Redesigning a minibinder against the APSES domain of StuA

Target, the HTH APSES-type domain of cell pattern formation-associated protein StuA from Emericella nidulans: RVTATLWEDEGSLCYQVEAKGVCVARREDNGMINGTKLLNVAGMTRGRRDGILKSEKVRNVVKIGPMHLKGVWIPFDRALEFANKEKITDLLYPLFVQHISNLLYHP

Starting binder, 66 residues: QLEYLTRAERENEELFQRLLRYLRENGISIEEFYRDKDAARGGSSDSDYDPDDDIAYARRLLRRLA

Predicted starting complex, target first:
């Protein structure tokens, strides 16, 4: 199930998918994905997450805003690579769909 | 917009909002809070940031205040 949050500070919609109690968000404007939350779904320890994310060449650290949007954001392709390696892509599948807005849940 | 979050995420958001309320009551802005945390860590970079730190801090603080 895909839901959305208006990220007012950045002027972008974020789409999110929940897996294992963790919401993983993708921002609409540039396709970046919250890598901190992604690696949480993978069950990684804090030390392993820190090591992986600090070695990313392209990343954006977000400390302000809603809790599910905080973390280290990484490019779409990098996030997909991690999801494939950790075998969690199926859990997060809608996050990687090109036209994710078509999957938006309306209660 | 937050109405679509999971229960766990709403609980974390509520916990963080209680932290923010505490900071406001003590005259500490959120920007000042993060500035002081970074300084206390010896001027560390953003490379170590994880939202779990914020939640853990909020839990410790609110437990002491309860």
């Amino acid at each position: 199930r895909v839901t959305a949050t208006l990220w007012e500070d950045e002027g972008s919609l974020c789409y999110q998918v929940e897996a294992k109690g963790v919401c993983v968000a993708r921002r609409e404007d540039n396709g970046m994905i919250n890598g901190t939350k992604l690696l949480n779904v993978a069950g990684m320890t804090r030390g392993r997450r820190d090591g992986i994310l600090k070695s990313e060449k392209v990343r954006n650290v977000v400390k302000i805003g809603p809790m599910h949007l905080k973390g280290v954001w990484i490019p779409f392709d990098r996030a997909l690579e991690f999801a494939n390696k950790e075998k969690i892509t199926d859990l997060l599948y809608p996050l990687f769909v090109q036209h994710i807005s078509n999957l938006l849940y309306h209660p | 917009q937050l109405e679509y979050l999971t229960r766990a995420e709403r609980e974390n958001e509520e916990l963080f909002q209680r932290l923010l309320r505490y900071l406001r009551e003590n005259g500490i802005s959120i920007e000042e809070f993060y500035r002081d945390k970074d300084a206390a860590r010896g001027g560390s970079s953003d490379s170590d940031y994880d939202p779990d730190d914020d939640i853990a801090y909020a839990r410790r603080l609110l437990r002491r205040l309860a």

The binder's opening loop and first helix lay against target strand residues T3, T5, E18 and C23 and helical residues M67 and H68. Its second helix met the target loop at K63 and I64. An aspartate-rich loop and the start of its third helix faced target R46, R49, K70 and G71. All structures and binding outcomes here were computed, not measured.

Step 1. F16W with D50S was likely a wash for predicted binding. In the first helix, binder W16 rested on target M67 and K70, as phenylalanine had. In the acidic loop, binder D50 had touched target R46 and formed a salt bridge with R49, but sat near the target's own D50. Serine removed both attraction and repulsion, leaving a hydrogen bond to target R49. The starting binder remained the working design.

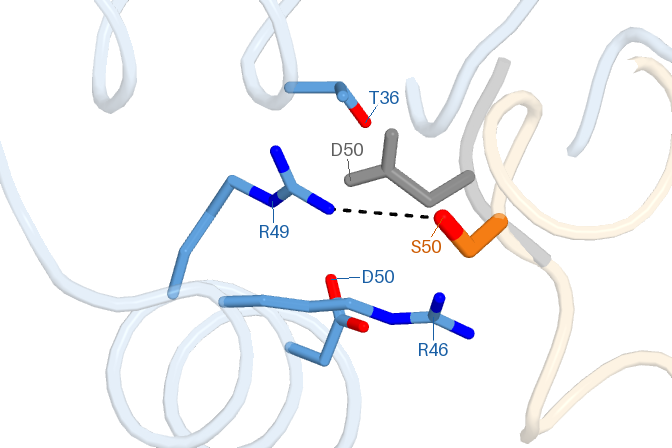
Binder change D50S near target R46, R49 and D50, with the old side chain gray, the new one orange and target residues blue. Here and below, any dashes link polar atoms that lie close in one sampled model; the text follows the consensus of the predictions, so the two can differ.

Step 2. Y4F, N12D and S47E were predicted to be favorable for binding. In the opening loop, binder Y4 had contacted only target T3, whereas F4 also reached T5, Q16, C23 and H68. Binder positions 12 and 47 only grazed the target before and after, so closer seating of the ring without its hydroxyl was a plausible, unproven cause. All three changes entered the working design.

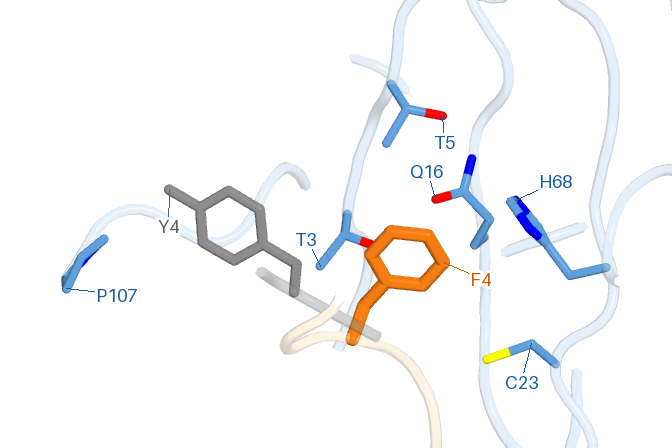
Binder change Y4F among target T3, T5, Q16, C23 and H68.

Step 3. For the binder carrying D46Q and P51Q, modelled association was strongly disfavored relative to the working design. Binder D46 had paired with target K63, while P51, at the start of the third helix, had fitted against target K70 and G71. The glutamines removed a charge and a rigid ring, and no reliable pose emerged. Both were discarded.

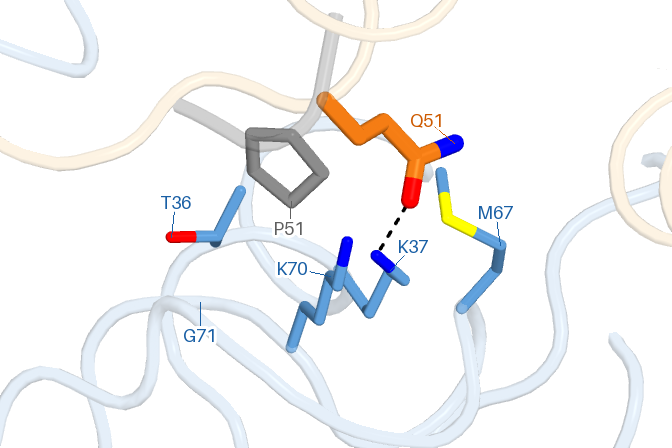
Binder change P51Q near target T36, K70 and G71.

Step 4. With E9Y and D46W, the binder was expected to bind far less avidly. Binder E9 had lain against target V22 and C23, hydrogen bonding to the C23 backbone, and binder D46 had bridged to target K63. Bulky rings may have suited neither polar role, but the pose was too uncertain to tell. Neither was kept.

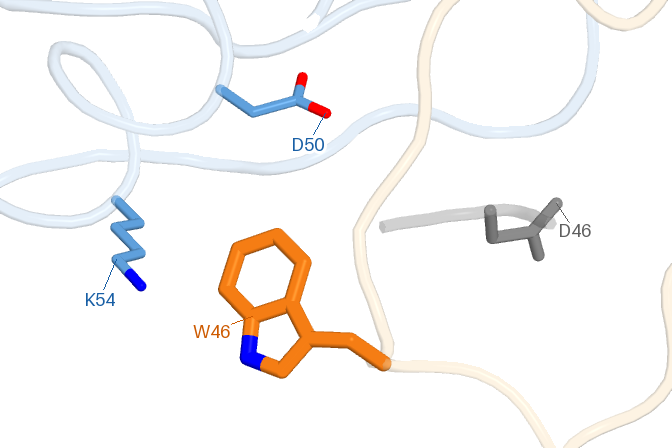
Binder change D46W near target D50 and K54, with the old binder laid onto the new pose.

Step 5. The changes were F4Y, E47S and P51D, and the predicted hold on the target was much looser. The first two restored starting residues, yet this binder could not be placed with confidence. Suspicion therefore fell on P51D, which put a charge where proline had met target K70 and G71. The working design stood.

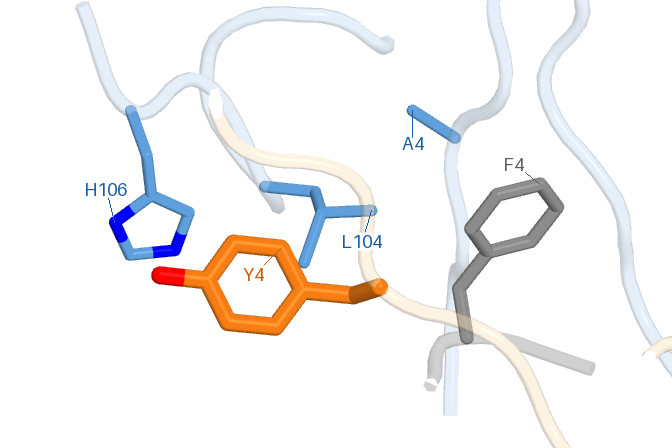
Binder change F4Y near target A4, L104 and H106, with the old binder laid onto the new pose.

Step 6. F4H with Y34D was likely a setback for predicted binding. Binder H4 gained a hydrogen bond to target H68 but lost C23. In the second helix, binder Y34 had leaned on target K63 and hydrogen bonded to its backbone and to K70; the shorter aspartate made no lasting contact. Either loss could have mattered, and both changes were dropped.

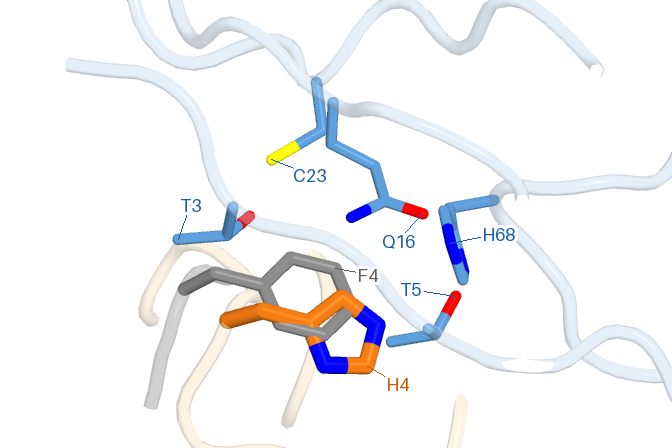
Binder change F4H among target T3, T5, Q16, C23 and H68.

Step 7. T6R, I30W and D50S were computed to be unfavorable for binding. Binder T6 had touched target E18 and G21, binder I30 had covered target I64, and binder D50 had paired with target R49. The larger residues may have crowded the interface, but an uncertain pose left the cause open. None was retained.

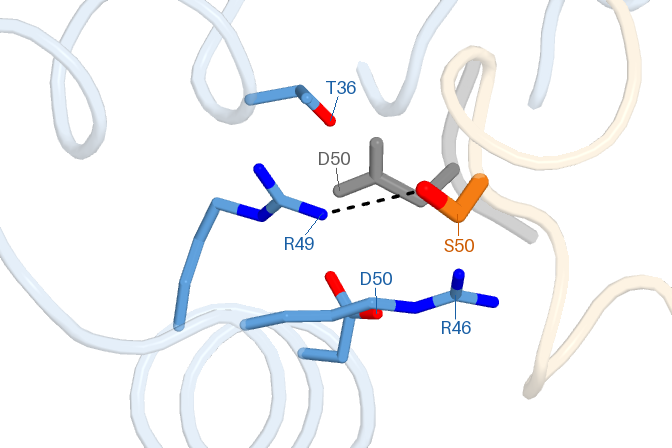
Binder change D50S near target T36, R46, R49 and D50.

Step 8. For the binder carrying P51A and I55L, predicted association was strongly disfavored. These third-helix positions had contacted target K70 and G71, and M67, respectively. Both replacements were nonpolar, yet no dependable pose resulted, suggesting that shape or backbone rigidity mattered beyond hydrophobicity. The working design was unchanged.

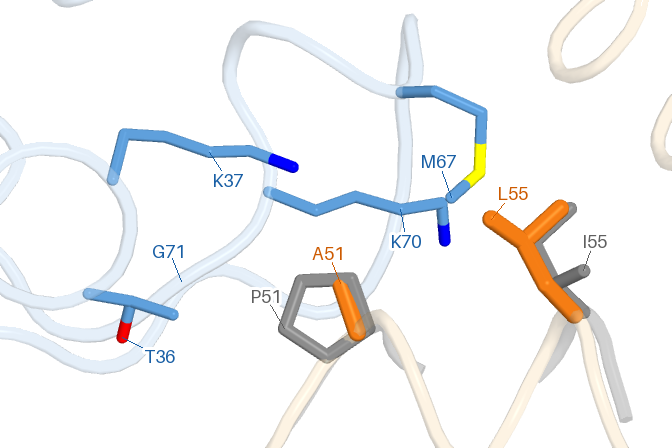
Binder changes P51A and I55L near target M67, K70 and G71.

Step 9. With E13K and P51E, the binder was expected to bind far less avidly. Binder E13 had rested on target M67 and hydrogen bonded to its backbone, and lysine could not replace a carboxylate as an acceptor. The new contacts were unresolved. Every replacement of binder P51 had now accompanied a large predicted loss, though always alongside other changes. Both were rejected.

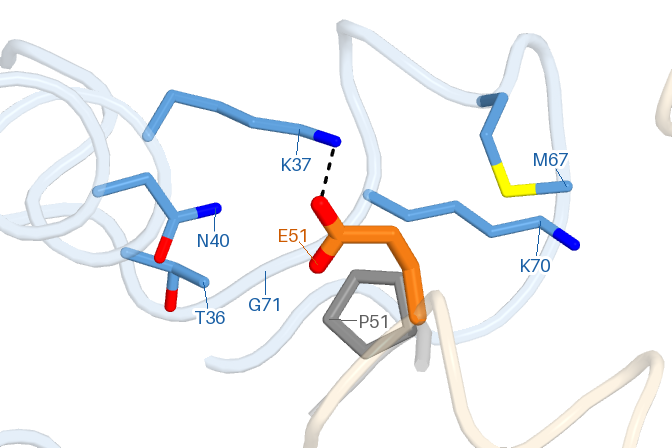
Binder change P51E near target T36, K37, K70 and G71.

Step 10. The changes were E9M and Y49Q, and the modelled hold was much looser. Methionine could not reproduce the side-chain hydrogen bond from binder E9 to target C23. Glutamine lacked the broad ring that binder loop residue Y49 had spread over target V61, K63, K70 and G71. Without a trustworthy pose, either explanation remained possible, and neither change was kept.

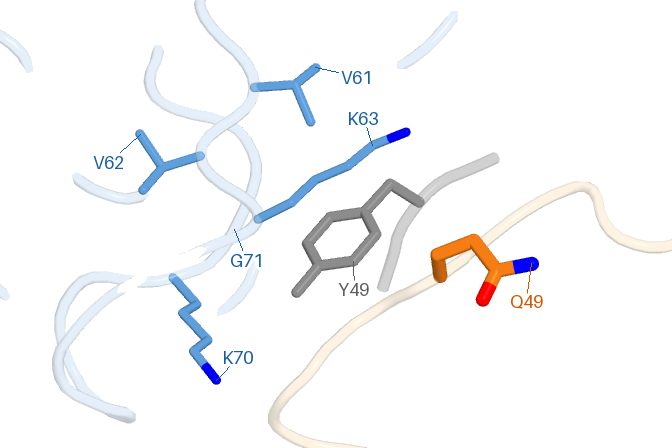
Binder change Y49Q near target V61, K63, K70 and G71.

Step 11. T6S with F16W was likely a large improvement in predicted binding. Binder S6 gave up target E18 but stayed against G21 and gained a hydrogen bond to its backbone. Binder W16 kept target M67 and K70, perhaps covering them more fully, and binder E13 now reached target P66. F16W had brought no net gain in step 1, so either serine mattered here or D50S had masked a benefit there. Both changes joined the working design.

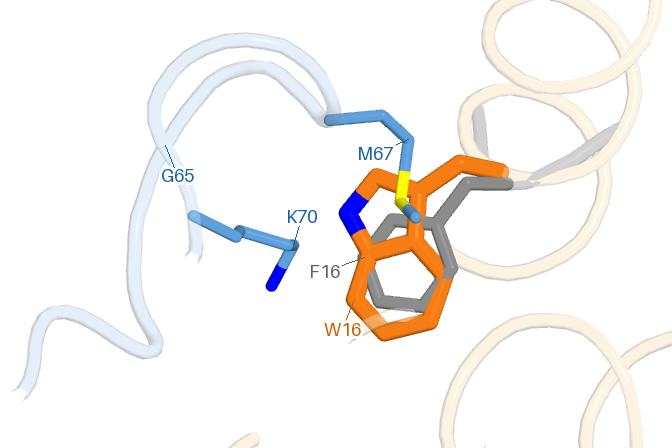
Binder change F16W near target G65, M67 and K70.

Step 12. Y34H and L65A were predicted to be favorable for binding. Binder H34 preserved the packing and backbone hydrogen bond at target K63 but lost the bond to K70. Binder position 65, in the third helix, had no stable target contact in either form. The contacts did not explain the gain. Both changes were carried forward.

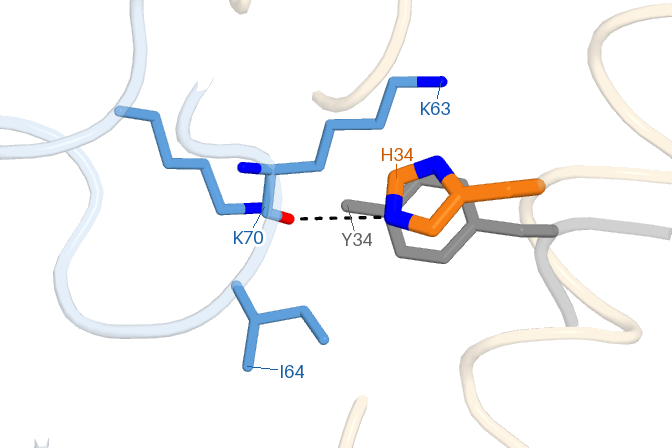
Binder change Y34H near target K63, I64 and K70.

Step 13. For the binder carrying F4Y and E9Q, computed association was strongly disfavored relative to the working design. Binder Y4 lost target C23, while binder Q9 kept the glutamate's contacts and binder E47 gained a salt bridge with target K54. The added hydroxyl or the lost charge may have been costly, but the contacts hardly accounted for so large a drop. Both changes were discarded.

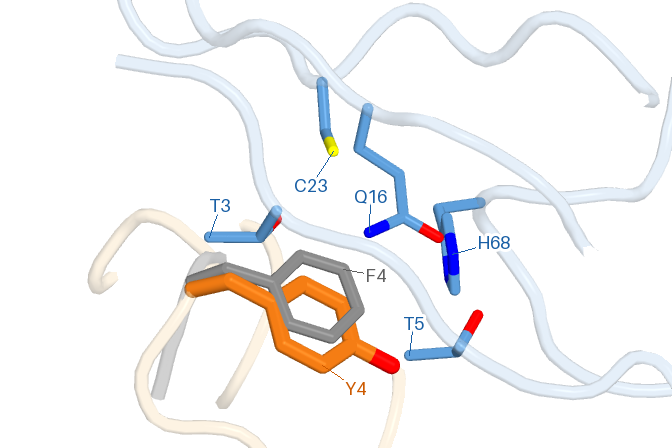
Binder change F4Y among target T3, T5, Q16, C23 and H68.

Step 14. With Q1P, E32Q and S45G, the binder was expected to bind about as before. None of these positions had steadily engaged the target, which probably explained their tolerance. Binder G45 now brushed target K63, and binder D48 lost its salt bridge with target K54. The working design stayed as it was.

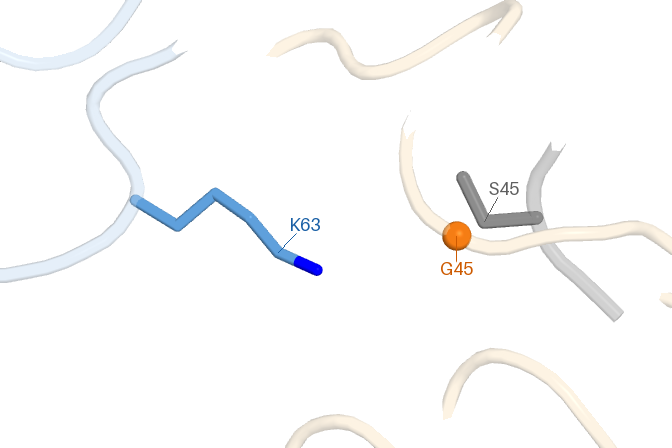
Binder change S45G near target K63.

Step 15. The changes were F4Y, W16Y and E47S, and the predicted hold was looser. Binder Y4 kept all the phenylalanine's contacts this time, Y16 stayed on target M67 and K70 and added a hydrogen bond to the latter, and binder S47 remained peripheral. No lost contact explained the result, although a cost for burying the hydroxyl at position 4 would have fitted steps 2, 5 and 13. None was adopted.

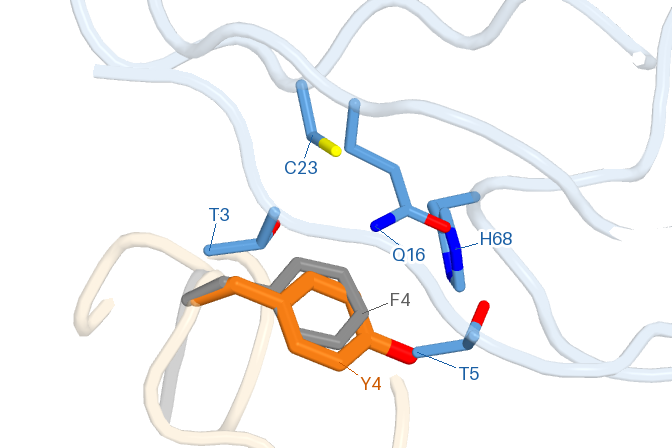
Binder change F4Y beside target T3, T5, Q16, C23 and H68.

The best design came from step 12 and carried Y4F, T6S, N12D, F16W, Y34H, S47E and L65A. Its interface was modelled with confidence, and its predicted binding was far better than the starting binder's.

Final binder: QLEFLSRAEREDEELWQRLLRYLRENGISIEEFHRDKDAARGGSSDEDYDPDDDIAYARRLLRRAA

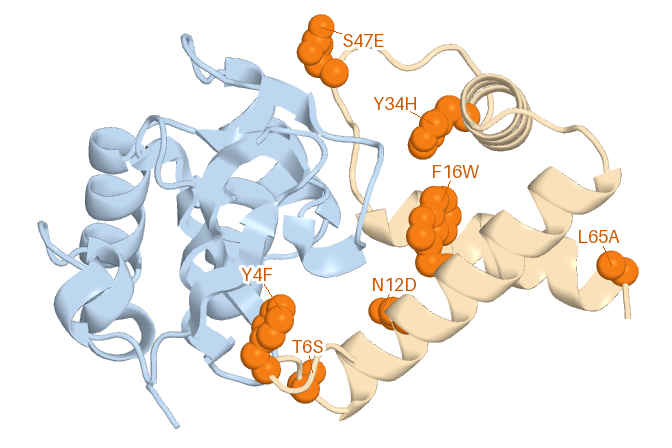
The final complex, with the target pale blue, the binder pale orange and side chains that differ from the start as orange spheres.

Against this target, the predictions favored phenylalanine at binder position 4, spanning the target's strands and H68, and a small hydrogen-bonding serine at position 6 beside target G21. They favored tryptophan at binder position 16 over target M67 and K70, and histidine at position 34 reaching the backbone of target K63. Because changes always came in groups, each preference remained an inference.

The favored design also kept binder E9 and E13 for bonds to the target backbone, Y49 and P51 against target G71, and I30 and I55 on target I64 and M67. Binder aspartates 48, 50, 52, 53 and 54 complemented the basic surface of target R46, R49, K54 and K70. The predictions disfavored combinations that replaced binder P51, removed the acids at binder positions 9, 13 or 46, put a polar ring at position 4, or took the ring away from position 34 or 49.